Interviewer: The target is a peptidylprolyl isomerase from Prochlorococcus: MTKAGLKVKINALPDNHISIELEVPAARCKSSYDAALSRLGSAIRLPGFRPGKIPKQVIIQQIGIARIKAAALEKLIDMTWKEAIVQESIEPISEAQLKEELQTLVDRFSPDRSVTFTLEAEVAAANKQEEE

The starting binder is a nanobody: EVQLVESGGGLVQPGGSLRLSCAASGYMSNFVMTGWYRQAPGKGREFVAAIYFVEGTKYADSVKGRFTISRDNSKNTVYLQMNSLRAEDTAVYYCAAQTLFNRDKLYWGQGTQVTVSS

Here is the predicted structure of the unmutated complex.
């Protein structure tokens, strides 16, 4: 799958940390939202409806838009972080820390536009990787 | 590295209450799950309660209505309020967390003992 439009901006920080800003294009936000809706919707059981016959409007009403956005964003952040560290040849030695609060990102997330978020991680000092 | 430290365990009579705390290192904004498990002697570790980012709060049937989980992001702390304690609640209680970026791993605290006895 292409990563067209995924923009990565990296800044060095003190103490061998880096700041990584990711901009995820609208098309990927839409895909993630749709996947989340499908994933959450497949688990719904409602009286009076057969499995697979629940209208999407009813599914959305039962789950709530905020929960669908949360599920979409959760997967999207993890996936794009993993892509970015491979693409940029980053070797984190700590788990990444999301700079924004997840709920704040959920509140502004939309399947119809890009989303930007920032991660920080500790990396190996320059030239350390040549030995191991 | 996420580190979790439990506190608040102790000895309590049946019907009593305890409040457990779990302090986390780092920002809880990365946590997609934080919760409590317990292990009685000679038994496996069992789920008690958790807060999931997407699904919200979940309780094991055996504690529903008696235990309440909550979190305070400003203190990086998760709480388990345990009311109407019973002898069968006796166990080591472990705090657990799962982060956004490492879904295959649960981070565990070292545990705090809860004993419900006359």
């Amino acid at each position: 799958m292409t990563k067209a439009g995924l923009k990565v901006k990296i800044n060095a920080l003190p103490d061998n940390h880096i700041s990584i800003e990711l901009e995820v294009p609208a098309a990927r936000c839409k895909s993630s939202y749709d996947a989340a809706l499908s994933r959450l919707g497949s688990a719904i059981r409602l009286p009076g409806f057969r499995p697979g016959k629940i209208p999407k409007q009813v599914i959305i009403q039962q789950i709530g838009i905020a929960r669908i956005k949360a599920a979409a964003l959760e997967k999207l952040i993890d996936m794009t972080w993993k892509e970015a560290i491979v693409q940029e040849s980053i070797e984190p030695i700590s788990e990444a820390q999301l700079k924004e609060e997840l709920q704040t990102l959920v509140d502004r997330f939309s399947p119809d536009r890009s989303v930007t978020f920032t991660l920080e991680a500790e990396v190996a000092a320059a030239n350390k990787q040549e030995e191991e | 590295e996420v580190q979790l430290v439990e506190s608040g365990g102790g000895l309590v009579q049946p019907g009593g209450s305890l409040r457990l705390s779990c302090a986390a290192s780092g920002y809880m904004s990365n946590f997609v799950m934080t919760g409590w498990y317990r292990q009685a002697p000679g038994k496996g570790r069992e789920f008690v309660a958790a807060i999931y980012f997407v699904e919200g709060t979940k309780y094991a049937d055996s504690v529903k209505g008696r235990f309440t989980i909550s979190r305070d992001n400003s203190k990086n702390t998760v709480y388990l309020q345990m009311n109407s304690l019973r002898a069968e609640d006796t166990a080591v209680y472990y705090c657990a967390a799962q982060t956004l970026f490492n879904r295959d791993k649960l981070y565990w605290g070292q545990g705090t003992q809860v004993t419900v006895s006359s």

How does it sit?

Designer: Numbering sequentially along each chain, binder Phe101 in CDR3 nestles among target Ile77, Asp78, Trp81, Glu95, Ala96 and Leu119. CDR1 follows the target loop around Gln97, while CDR2 meets the helices carrying Ala70 and Val106. All structures and binding changes here are computed predictions, not laboratory measurements.

Interviewer: The first round changes binder tyrosine 27, on target Gln97, and leucine 100, on target Glu74 and Ile77, both to histidine. Is complex formation favoured or disfavoured?

Designer: Strongly disfavoured in the prediction, with no reliable pose to explain why.

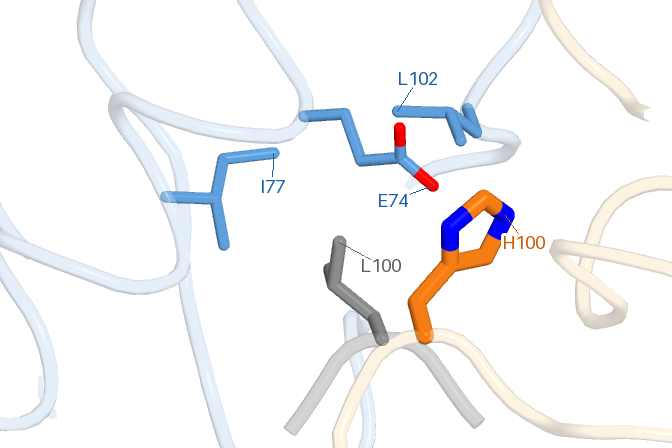
Leucine 100 to histidine, old side chain gray and new orange, with target Glu74 and Ile77 in blue. In every panel, a dashed line is a polar contact in that particular model; the text counts only contacts that most of the models share.

Interviewer: Is binding worse or better with asparagine 30 to aspartate and arginine 103 to tyrosine? The asparagine hydrogen-bonds to the target backbone at Ala96 and Leu98; the arginine salt-bridges to Glu74.

Designer: Predicted to be far worse, without a convincing placement. Both substitutions make the binder more negative, which probably suits this acidic surface poorly.

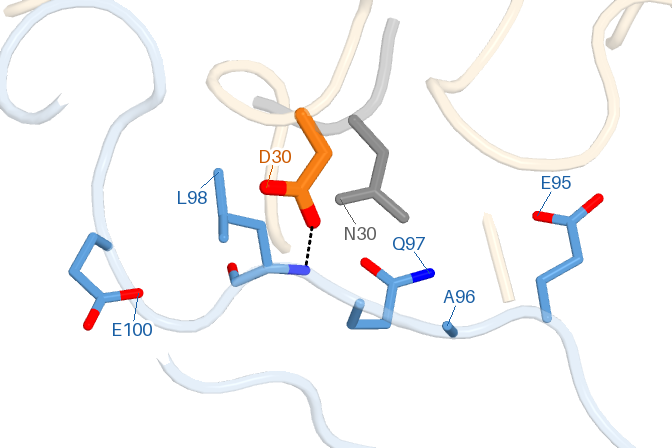
Asparagine 30 to aspartate, near target Ala96 and Leu98.

Interviewer: How would phenylalanine 53 to leucine and leucine 100 to isoleucine change the interaction? That ring touches target Ala70, Leu102 and Val106.

Designer: They're predicted to leave it about the same. Binder Leu53 trades target Val106 for Glu74, and Ile100 adds target Leu102. Similar hydrophobic side chains seem tolerated, but the parent, our best design so far, stays.

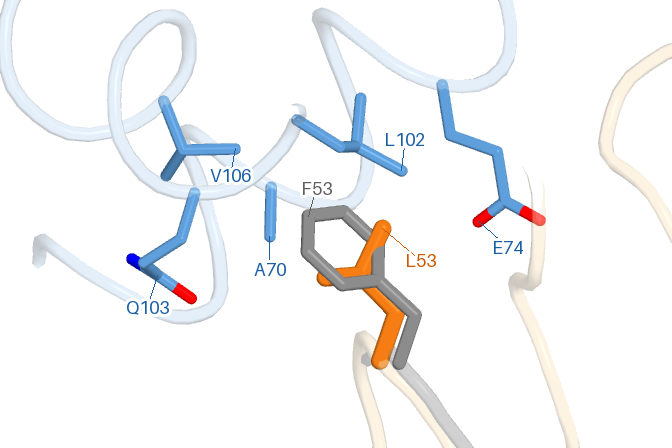
Phenylalanine 53 to leucine, near target Ala70 and Leu102.

Interviewer: Next come tyrosine 27 to serine, phenylalanine 31 to methionine and valine 54 to isoleucine. The phenylalanine grazes target Leu102; the valine contacts Arg67, Ala70 and Ala71. Is the interaction likely to be reinforced?

Designer: No, it's predicted to be undermined. Binder Ser27 makes a backbone hydrogen bond to target Gln97, Met31 has no lasting contact, and Ile54 loses target Ala70. Reduced packing may be responsible.

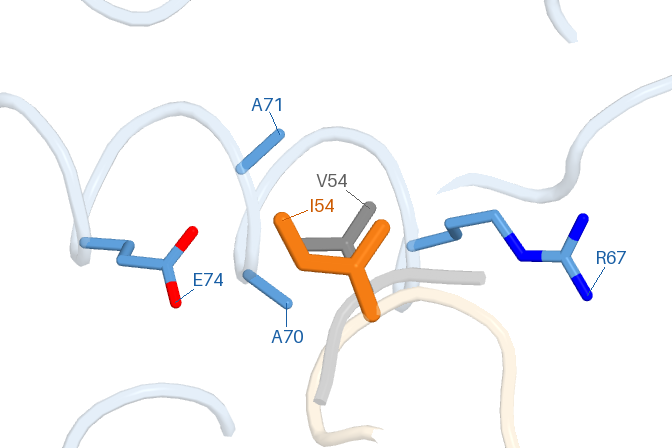
Valine 54 to isoleucine, near target Arg67 and Ala71.

Interviewer: Is binding lost with valine 54 to tyrosine and asparagine 102 to tyrosine? That asparagine only brushes target Glu95.

Designer: Yes, predicted binding declines. Binder Tyr54 reaches target Ala66, Gln103 and Val106, and Tyr102 leans on Glu95, but binder Arg103 stops packing against Glu74. The contacts don't clearly explain the decline.

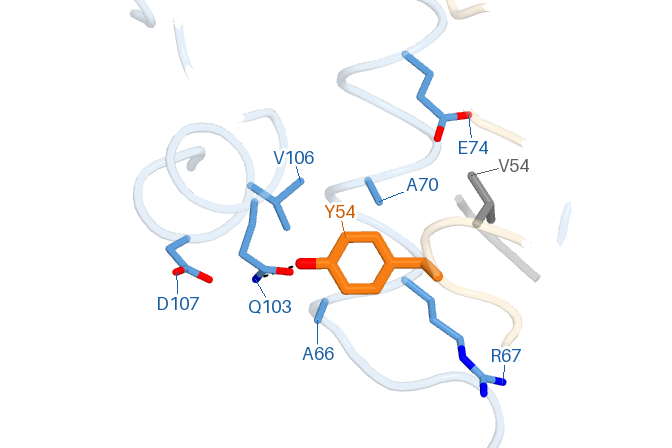
Valine 54 to tyrosine, near target Ala66 and Gln103.

Interviewer: Take asparagine 30 to tyrosine, phenylalanine 53 to tryptophan, and both leucine 100 and asparagine 102 to phenylalanine. Is complex formation favoured or disfavoured?

Designer: Heavily disfavoured, with no dependable pose predicted. So much added bulk may crowd the interface.

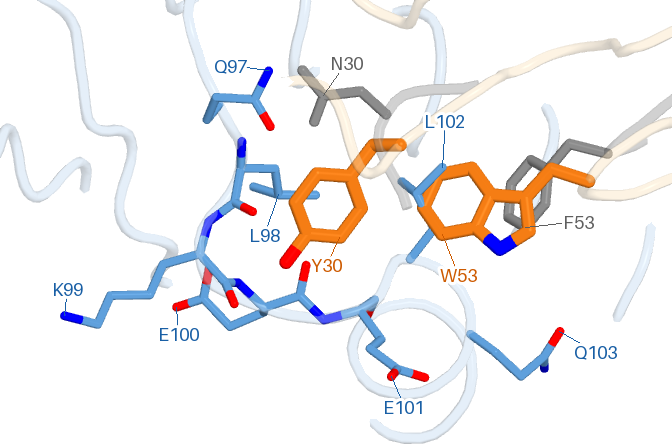
Phenylalanine 53 to tryptophan and asparagine 30 to tyrosine, overlaid on the parent's pose near target Leu98 and Leu102.

Interviewer: Is binding worse or better with serine 29 to asparagine, valine 32 to isoleucine, phenylalanine 53 to tyrosine and glycine 56 to aspartate? The serine skims the target around Glu100, the valine touches Glu74, and the glycine has no regular partner.

Designer: Predicted to be better, so this becomes the parent. Binder Asn29 hydrogen-bonds to the target backbone at Leu98 and Lys99, and Tyr53 to Glu74, which Ile32 also touches. Binder Asp56 stays free, while Val54 loses much of its hold. The new hydrogen bonds plausibly outweigh that, though no substitution is isolated.

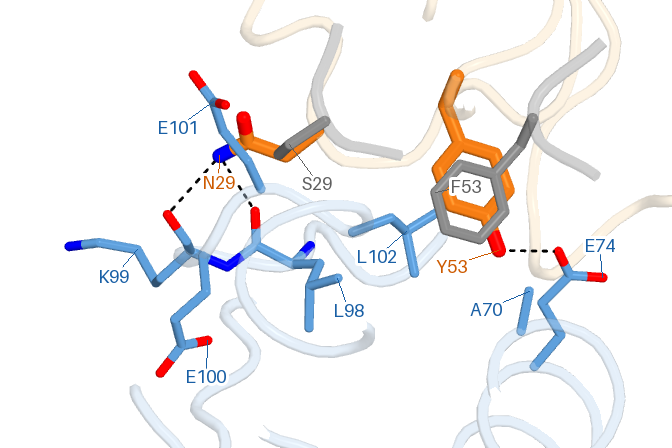
Phenylalanine 53 to tyrosine and serine 29 to asparagine, near target Glu74 and Lys99, with the old binder overlaid on the new pose.

Interviewer: How would valine 54 to isoleucine and glutamate 55 to glycine change the interaction? The valine now just grazes target Ala70 and Gln103; the glutamate holds nothing steadily.

Designer: They're expected to strengthen it, and both carry forward. Binder Ile54 rests against target Arg67, Ala70 and Gln103, and Asn29 adds a bond to Glu100's backbone. Isoleucine featured in an earlier setback, so its surroundings or the flexible glycine may matter.

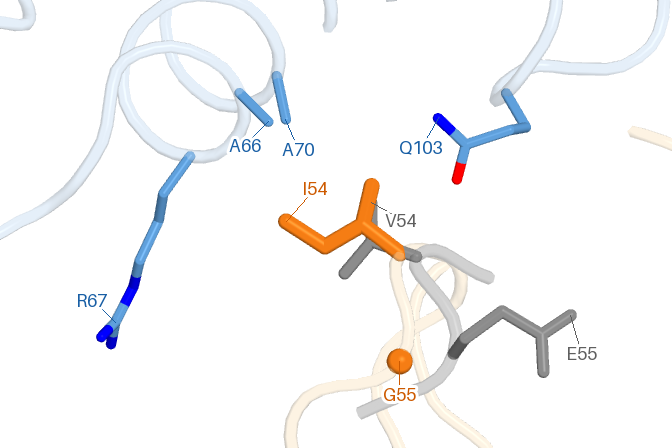
Valine 54 to isoleucine and glutamate 55 to glycine, near target Arg67 and Gln103.

Interviewer: Is the interaction likely to be reinforced by phenylalanine 31 to tryptophan and phenylalanine 101 to lysine, the latter in the target's Trp81 pocket?

Designer: No, it's predicted to be severely undermined, leaving no trustworthy pose. Burying a charge in that largely hydrophobic pocket is a likely cost.

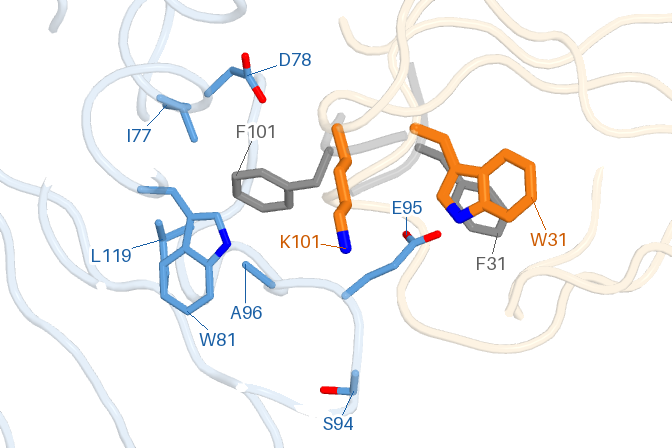
Phenylalanine 101 to lysine and phenylalanine 31 to tryptophan, with target Ile77 and Trp81.

Interviewer: Is binding lost with asparagine 29 to glycine, tyrosine 53 to alanine, threonine 99 to serine and phenylalanine 101 to methionine? The threonine hydrogen-bonds to target Glu95.

Designer: Yes, modelled binding falls sharply. Binder Ser99 keeps that bond, but Gly29 releases the loop, Ala53 retains only target Leu102, and Met101 loses target Ile77 and Asp78. These losses probably add up.

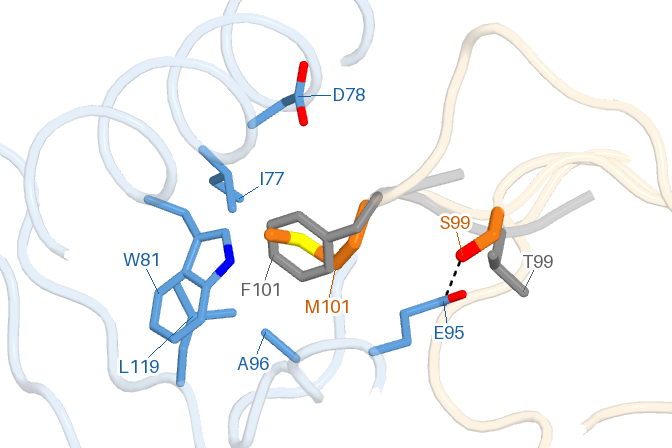
Phenylalanine 101 to methionine and threonine 99 to serine, near target Trp81 and Glu95.

Interviewer: Now asparagine 30 to alanine, isoleucine 54 to glutamate and leucine 100 to lysine. The asparagine currently bonds to target Glu95 as well as the loop backbone. Is complex formation favoured or disfavoured?

Designer: Strongly disfavoured, with no credible arrangement predicted. Alanine cannot make those side-chain bonds, and charges replace two packing residues; either could hurt.

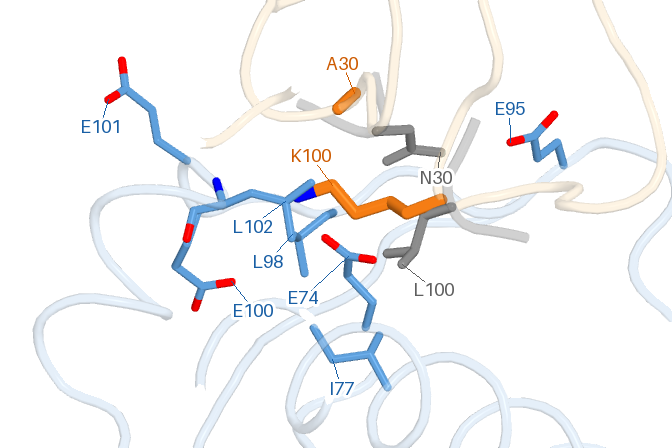
Leucine 100 to lysine and asparagine 30 to alanine, overlaid on the parent's pose near target Glu74 and Glu95.

Interviewer: Is binding worse or better with asparagine 29 to aspartate, tyrosine 52 to phenylalanine, isoleucine 54 to glutamate and leucine 100 to tyrosine? Binder Tyr52 presently hydrogen-bonds to target Glu74.

Designer: Far worse as computed, and the placement is uncertain. Aspartate may be repelled by target Glu100 and Glu101, though any of these substitutions could contribute.

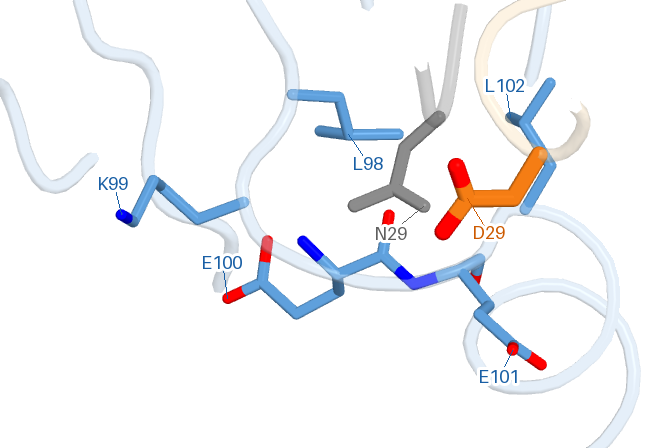
Asparagine 29 to aspartate, overlaid on the parent's pose near target Glu100 and Glu101.

Interviewer: How would methionine 28 to threonine, phenylalanine 31 to isoleucine and leucine 100 to valine change the interaction? The first two brush target Gln97 and Leu102 respectively; the leucine still meets Glu74 and Ile77.

Designer: They're predicted to strengthen it, giving a new parent. Binder Val100 keeps both contacts, Thr28 has no stable partner, Ile31 stays marginal, and Tyr27 gains target Ala96. Smaller side chains may let the loops settle.

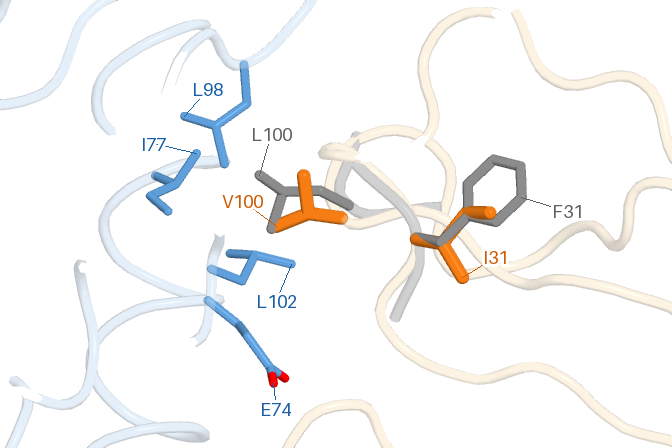
Leucine 100 to valine and phenylalanine 31 to isoleucine, near target Ile77 and Leu102.

Interviewer: Is the interaction likely to be reinforced by tyrosine 52 to aspartate, tyrosine 53 to phenylalanine and aspartate 56 to asparagine? Binder Tyr52 is now disengaged, Tyr53 bonds to target Glu74, and Asp56 salt-bridges to target Arg67.

Designer: No, the prediction hardly moves, and the parent stays. Binder Phe53 loses the hydrogen bond but adds target Ala70, while Asn56 only grazes Arg67. Neither polar link seems essential.

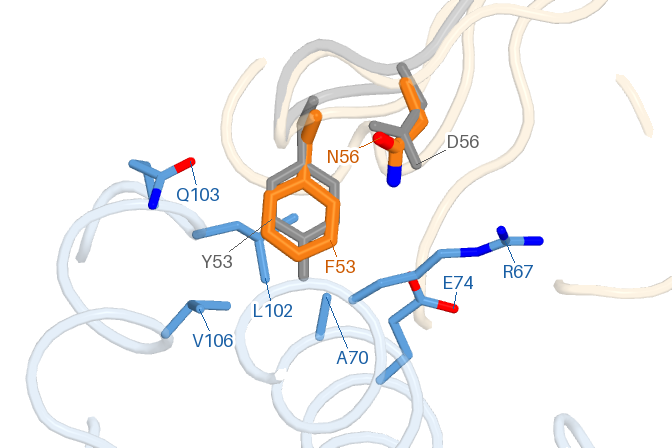
Tyrosine 53 to phenylalanine and aspartate 56 to asparagine, near target Arg67 and Glu74.

Interviewer: Is binding lost with tyrosine 27 to proline, tyrosine 52 to asparagine and phenylalanine 101 to leucine? Binder Tyr27 lies against target Ala96 and Gln97.

Designer: No, predicted binding is preserved, though the parent is kept. Binder Pro27 retains Gln97, Arg103 loses its salt bridge, and Leu101 keeps the pocket contacts except target Asp78. Hydrophobicity there apparently matters more than aromaticity.

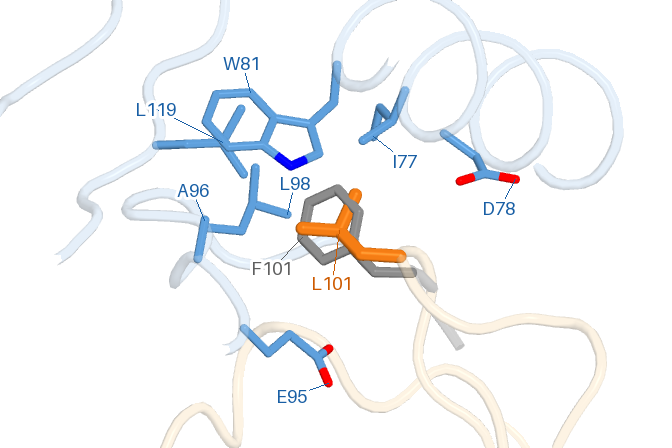
Phenylalanine 101 to leucine, near target Ile77, Trp81 and Leu119.

Interviewer: Is complex formation favoured or disfavoured by asparagine 29 to histidine, at the target loop, and phenylalanine 101 to histidine, in that pocket?

Designer: Greatly disfavoured in the prediction. Binder His29 still bonds to the loop backbone, but His101 loses target Ile77, Asp78 and Leu119 while bonding to Ala96's backbone. The polar ring in the pocket is the likelier cause.

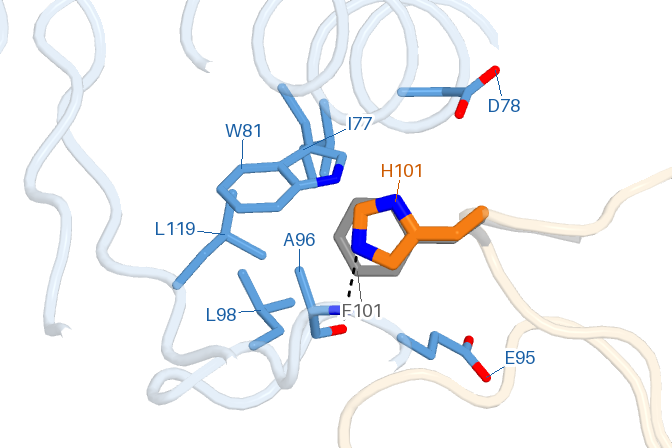
Phenylalanine 101 to histidine, near target Ile77, Ala96 and Leu119.

Interviewer: Which design comes out best?

Designer: The one from round thirteen, which also carries the substitutions of rounds seven and eight. It has a confidently modelled interface and is predicted to bind far better than the start: EVQLVESGGGLVQPGGSLRLSCAASGYTNNIIMTGWYRQAPGKGREFVAAIYYIGDTKYADSVKGRFTISRDNSKNTVYLQMNSLRAEDTAVYYCAAQTVFNRDKLYWGQGTQVTVSS

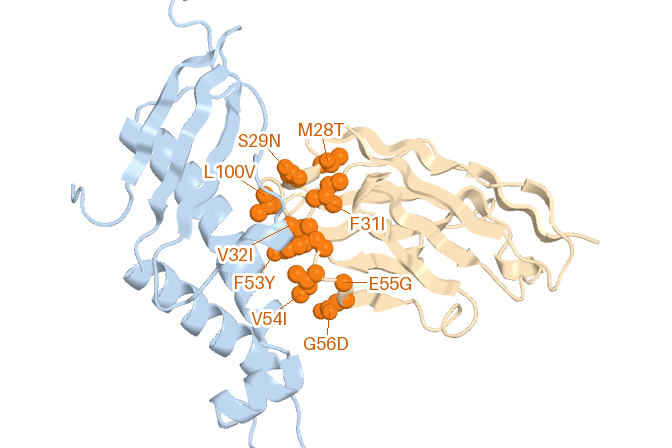
The final complex, target pale blue and binder pale orange, with changed side chains as orange spheres.

Interviewer: What does this target want from a binder?

Designer: The predictions favour phenylalanine or leucine at binder position 101, filling the Trp81 pocket, and asparagines at 29 and 30, hydrogen-bonding to the target's loop backbone. They favour tyrosine or phenylalanine at 53, with leucine tolerated, and aliphatic side chains at 54 and 100 against the helices. Binder Thr99 and Tyr107 supply hydrogen bonds to target Glu95.

Because substitutions come in groups, the cautions are inferences: avoid polar or charged residues at 101, rings or charges at 100, and acidic residues at 29, 30 or 54.